# Minibinder interface with a Verrucomicrobiales FHA domain

## The starting design

The starting design was a 79-residue minibinder set against an FHA domain-containing protein from a Verrucomicrobiales bacterium. All structures and effects on binding described here came from computational prediction, not from experiments.

Target sequence: MFFLCIYKGKERMIEVERRQIIIGRPSSSLGHPDLNLQPDKNVSRRHARIFLKDGCYWIEDLGSRLGVLVNGLRVKDPRRVTFGDRILIGRTEVRMVSTELQK

Starting binder sequence: MAEYEKQEDGSIRAKFKVPRREEFREKIMRFVLITAKKQQIGPEVDLGTSENYFTVSFYVSSKEAAENIAKLVKKKFGQ

The binder's strand 3 paired with a target strand through backbone hydrogen bonds, from binder Leu47, Val45 and loop residue Pro43 to target Glu11, Met13 and Glu15, respectively. Its helix 1 lay across a hydrophobic patch formed by target Phe2, Leu4, Met13, Val97 and Leu101. On that helix, Arg25 made a salt bridge with target Glu11, Lys37 bridged to target Glu15 and Glu17, and Arg30 hydrogen-bonded to the target backbone at Ser98 and Glu100.

All mutations were in the binder. Each mutant was built on and compared with the current lead, the best design up to that point.

## The contact face of helix 1

Glu26→Asn ranked lower than the starting design. The glutamate had packed against target Met13 and Val97, whereas the shorter asparagine only grazed Leu4, Glu11 and Met13. A short polar side chain probably covered this hydrophobic surface less well.

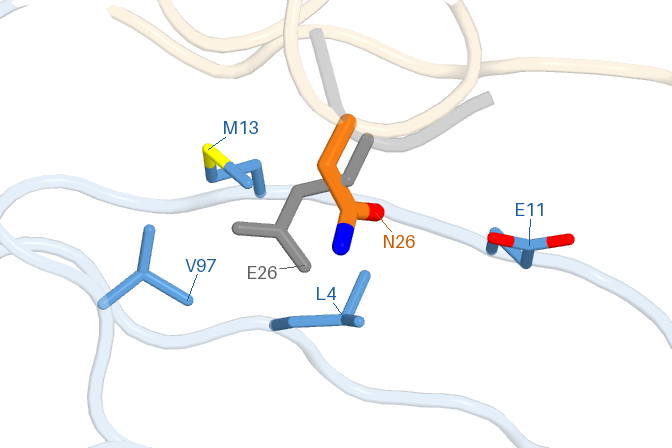
Glu26→Asn beside target Leu4, Glu11, Met13 and Val97, with the old side chain gray, the new one orange and target residues blue. Only one of the repeated predictions is pictured each time, with dashes for its possible hydrogen bonds; some don't hold up in repeat predictions, and the text doesn't count them.

Arg30→Lys came out ahead in the prediction and became the current lead. Lysine kept the contact with target Phe2 and the hydrogen bonds to the Ser98 and Glu100 backbone, and added packing against Met13 and Val97. Its slimmer chain may have fitted the patch better while still delivering a charged tip to the loop.

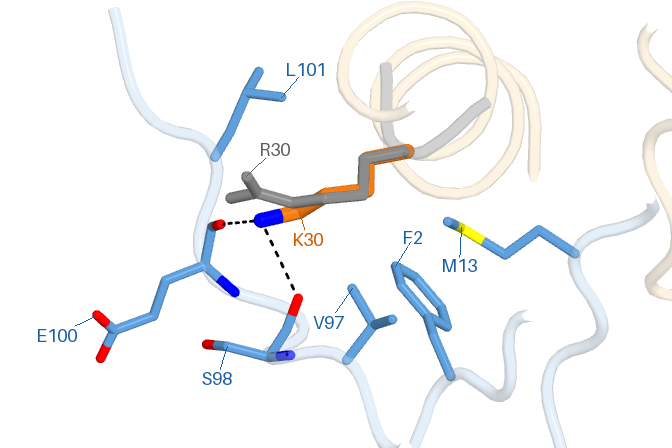
Arg30→Lys among target Phe2, Met13, Val97, Ser98, Glu100 and Leu101.

Lys37→Arg left the ranking essentially unchanged, so lysine stayed. Both residues formed salt bridges with target Glu15 and Glu17. Arginine also packed against Phe2 and Glu15, with no evident benefit, suggesting that either positive side chain suited this acidic pair.

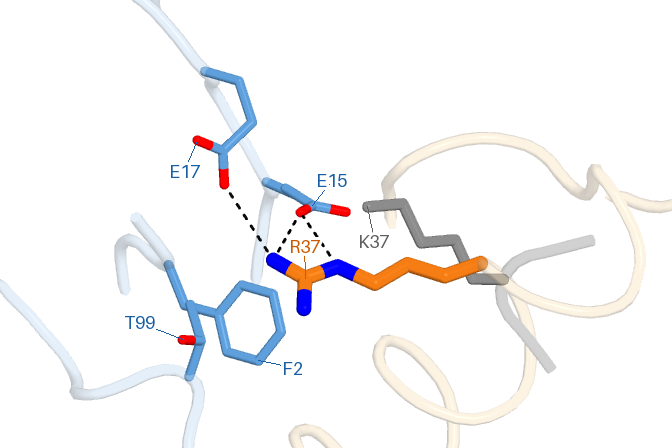
Lys37→Arg near target Phe2, Glu15, Glu17 and Thr99.

The predicted effect of Arg25→Lys/Gln39→Asn was neutral, and neither mutation was kept. Lysine reproduced arginine's packing and salt bridge with target Glu11. Position 39, also on helix 1, had no stable contact with the target before or after.

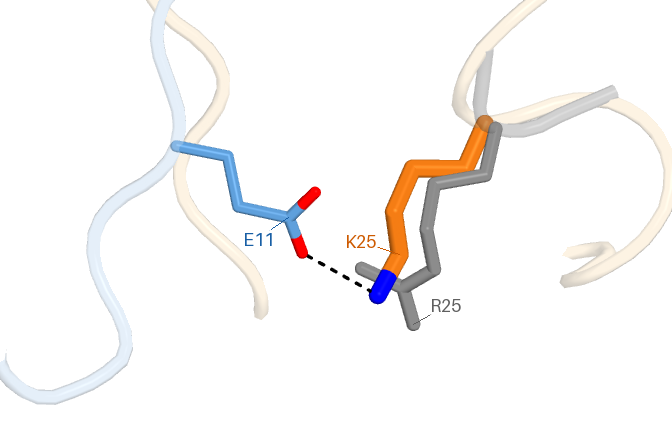
Arg25→Lys next to target Glu11.

Lys30→Ala came out behind in the prediction. Alanine still touched target Phe2 but gave up Met13, Val97 and the hydrogen bonds to the loop, while binder Glu26 traded Val97 for Leu4. A methyl group has neither the reach nor the hydrogen-bond donor of lysine, which probably explained the drop.

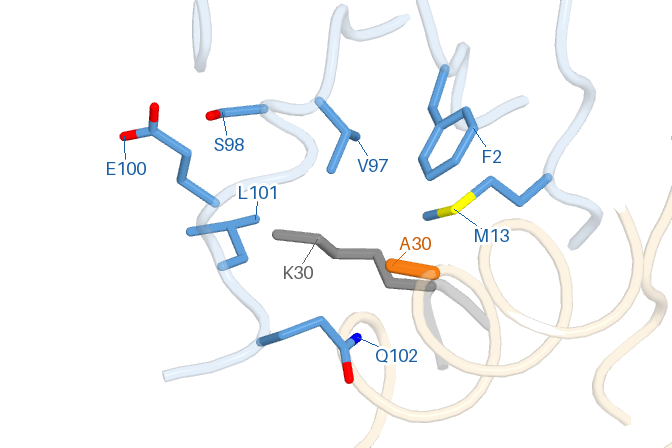
Lys30→Ala with target Phe2, Met13, Val97 and the loop around Glu100.

## Strand 3 and the strand pairing

For Glu44→Asp, the predicted effect was negative. Both side chains packed against target Arg12 and Ile14, and aspartate even added a salt bridge to Arg12. Elsewhere, binder Glu26 lost its packing on target Val97, and Pro43 its packing on Glu15. With one methylene fewer, aspartate may have been a poorer neighbor for the hydrophobic Ile14.

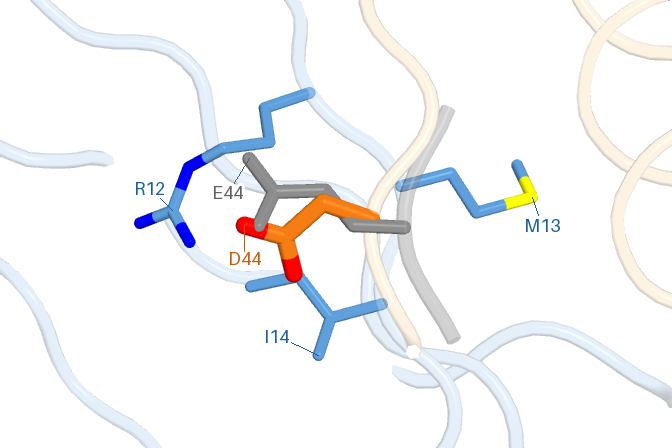
Glu44→Asp opposite target Arg12, Met13 and Ile14.

Asp46→Leu/Leu47→Asn also ranked lower. Leu46 packed against target Arg12, which the aspartate had only brushed, Asn47 preserved the backbone hydrogen bond to target Glu11, and binder Glu44 gained a salt bridge with Arg12. These contacts did not account for the decline, and neither mutation could be blamed individually.

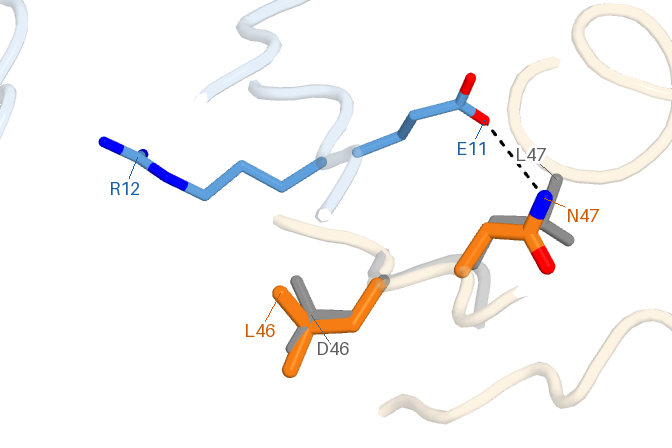
Asp46→Leu/Leu47→Asn alongside target Glu11 and Arg12.

Val45→Asn ranked far lower. Valine had sat in the middle of the pairing, its backbone hydrogen-bonded to target Met13, but the mutant could not be placed on the target with any confidence. Beta-branched valine favors strands and asparagine much less so, so the mutation may have unsettled the strand or the hydrophobic packing around it.

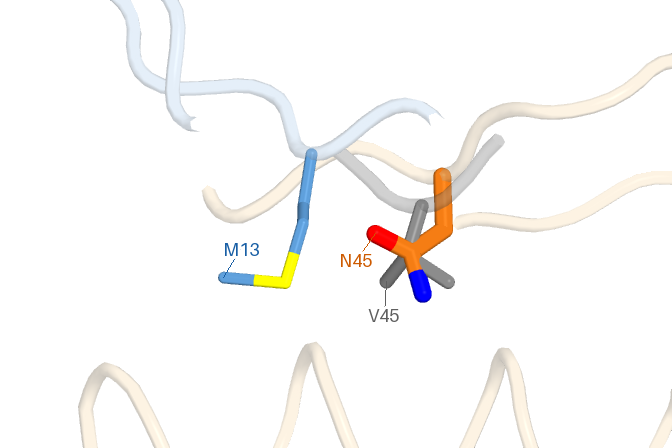
Val45→Asn at target Met13.

## Helix 1 from position 25 to 30

Arg25→Gln had a negative predicted effect. Glutamine still packed against target Glu11, but a neutral hydrogen bond replaced the salt bridge. New packing of binder Lys30 on target Thr99 and Glu100 did not compensate. Since lysine had been tolerated here, positive charge seemed to be what counted.

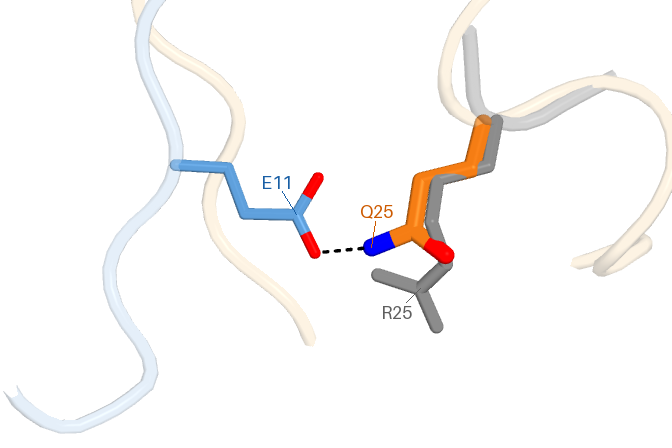
Arg25→Gln facing target Glu11.

Lys30→Val/Leu47→Arg fell behind the current lead in the prediction. Valine packed against target Phe2 and Met13 but lost Val97 and the loop hydrogen bonds. Arg47 formed a salt bridge with target Glu11, while its backbone bonded to Gly9 instead. The whole pairing had slipped by two residues, with binder Val45 now opposite Glu11 and Pro43 opposite Met13, and Lys37 lost both salt bridges. Either mutation could have driven the shift.

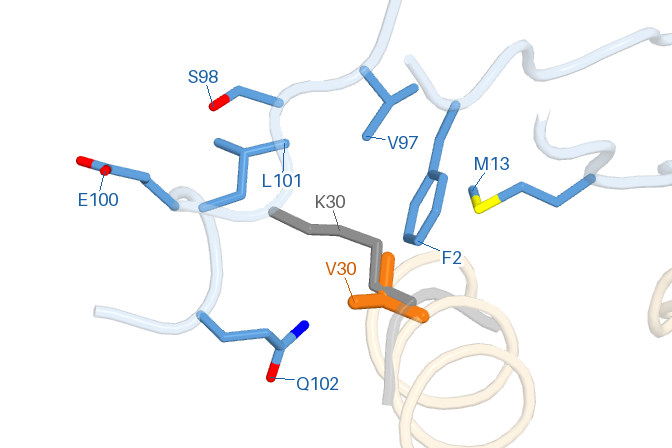
Lys30→Val with target Phe2, Met13, Val97 and the loop around Glu100.

Lys30→His ranked lower as well. Histidine retained target Phe2 and the hydrogen bond to Ser98, but not the bond to Glu100 or the packing on Met13 and Val97. Binder Phe31 also lost touch with target Leu101. A shorter, stiffer, largely uncharged ring apparently could not serve both patch and loop.

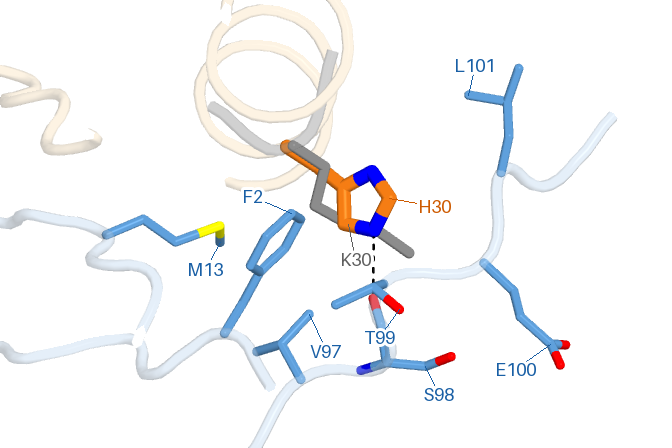
Lys30→His with target Phe2, Met13, Val97 and the loop from Ser98 to Leu101.

With Glu26→Lys/Lys30→Glu, the predicted effect was strongly negative. No reliable binding arrangement emerged, so there were no new contacts to inspect. Glutamate could not have donated lysine's hydrogen bonds to the target backbone and might have been repelled by target Glu100, though the lysine at 26 may have contributed too.

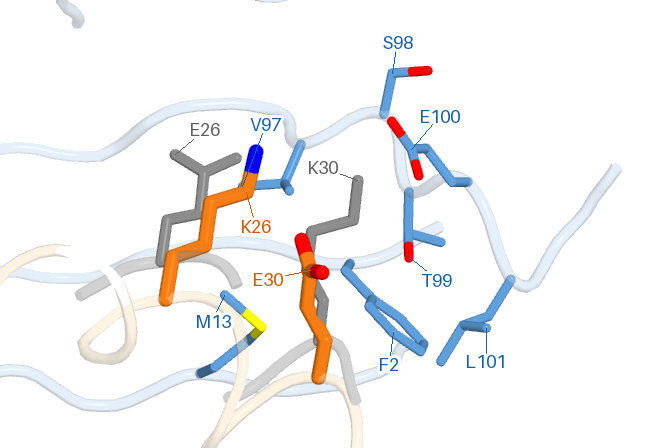
Glu26→Lys/Lys30→Glu near target Phe2, Met13, Val97 and the loop from Ser98 to Leu101.

Glu26→Leu/Lys75→Glu ranked higher, and both mutations were carried forward. Leucine packed against target Leu4, in place of glutamate's contacts with Met13 and Val97. Position 75, on helix 2, made no lasting target contact in either form. Removing a charge from beside the hydrophobic patch was a plausible reason for the gain, but the two mutations were not tested separately.

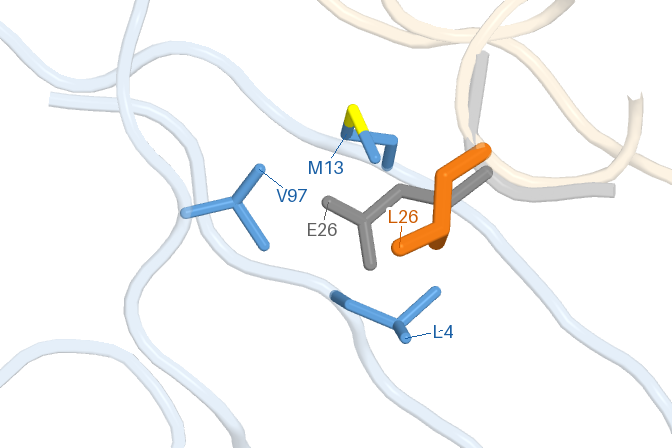
Glu26→Leu beside target Leu4, Met13 and Val97.

Met29→Leu came out far behind in the prediction. Methionine had spanned target Leu4, Arg12 and Met13, whereas leucine reached only Met13. Binder Phe31 also lost its packing on target Leu101, and Val45 its packing on Met13. As both side chains are hydrophobic, the site probably depended on methionine's long, flexible, unbranched shape.

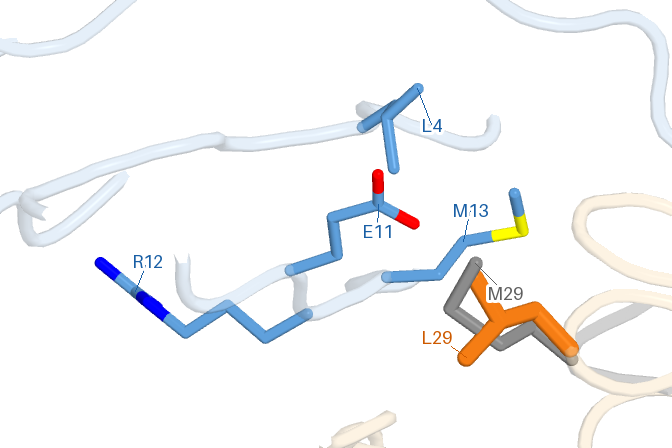
Met29→Leu against target Leu4, Glu11, Arg12 and Met13.

## Strand 3 and the preceding loop

The predicted effect of Glu44→Ile was positive, making this mutant the current lead. In the previous lead, glutamate had packed only on target Ile14, while isoleucine covered both Ile14 and Arg12. Binder Asp46 gained packing and a salt bridge with Arg12, although Met29 lost its contact there. Taken with the aspartate mutant, this suggested that position 44 profited more from a hydrophobic, strand-favoring residue than from an acid.

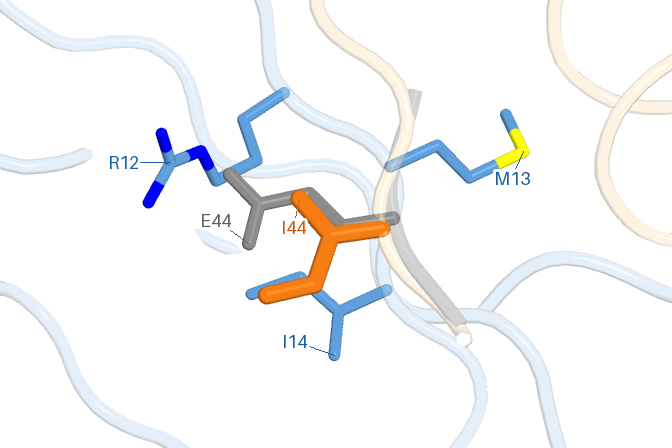
Glu44→Ile opposite target Arg12, Met13 and Ile14.

Pro43→Ala ranked higher again and was kept. Proline's backbone had hydrogen-bonded to target Glu15, whereas alanine lacked that bond and only lightly touched Ile14. Farther along, binder Asp46 gained packing and a salt bridge with target Lys10. A less rigid loop may have let the strand settle differently, although the contacts at position 43 itself offered no explanation.

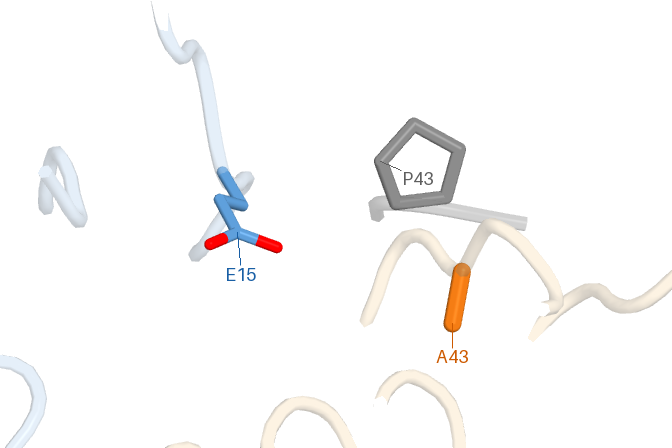
Pro43→Ala near target Glu15.

## Helix 1 over target Phe2

Leu33→Met/Ile34→Met ranked below the current lead. Met33 kept leucine's contacts with target Phe2, Met13 and Ile14 and added Glu15, while Met34 kept Phe2 but exchanged Leu101 for Thr99. Binder Phe31 also lost Leu101, and Lys37 and Asp46 lost their packing on target Glu15 and Lys10, respectively. Leaving Leu101 less covered may have been the cost, though neither mutation was tried alone.

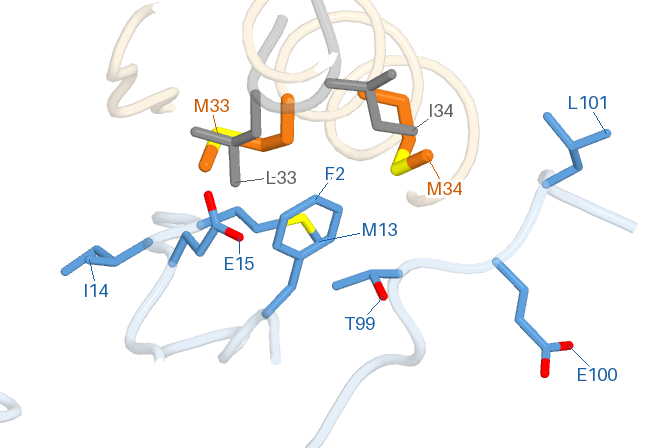
Leu33→Met/Ile34→Met around target Phe2, Met13, Ile14, Glu15, Thr99 and Leu101.

## The final design

The best design overall was the Pro43→Ala mutant, which carried Glu26→Leu/Arg30→Lys/Pro43→Ala/Glu44→Ile/Lys75→Glu. It ranked far higher than the starting design, and its interface was predicted with confidence.

Final binder sequence: MAEYEKQEDGSIRAKFKVPRREEFRLKIMKFVLITAKKQQIGAIVDLGTSENYFTVSFYVSSKEAAENIAKLVKEKFGQ

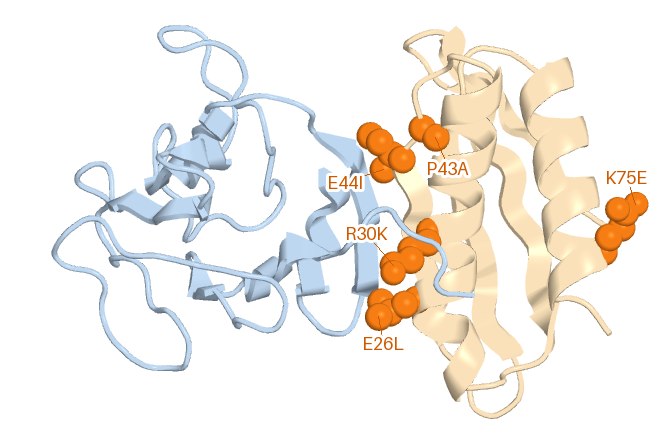
The final complex, with the target pale blue, the binder pale orange and the side chains that differ from the start as orange spheres.

## What the target wants from a binder

The predictions favored a helix covering the target's hydrophobic patch. Methionine suited binder position 29, over target Leu4 and Met13. Lysine suited position 30, where it both packed on the patch and hydrogen-bonded to the backbone of target Ser98 and Glu100. Hydrophobic Phe31, Leu33 and Ile34 together covered target Phe2, Met13 and Leu101. Position 25 called for a positive side chain facing target Glu11, and either lysine or arginine served at 37, facing Glu15 and Glu17. Leucine at 26 was favored only as part of a double mutant, and was not among the final model's main contacts.

The models also favored a binder strand paired with target Glu11 and Met13 through Leu47 and Val45. Isoleucine was preferred at 44, against target Arg12 and Ile14, and alanine over proline at 43. Asp46 ended up bridging to target Lys10 and Arg12.

The clearest things to avoid, according to the predictions, were leucine at 29, asparagine at 45 and swapping the charges at 26 and 30. Short side chains at 30, short polar ones at 26 or 44, and loss of the charge at 25 were also disfavored.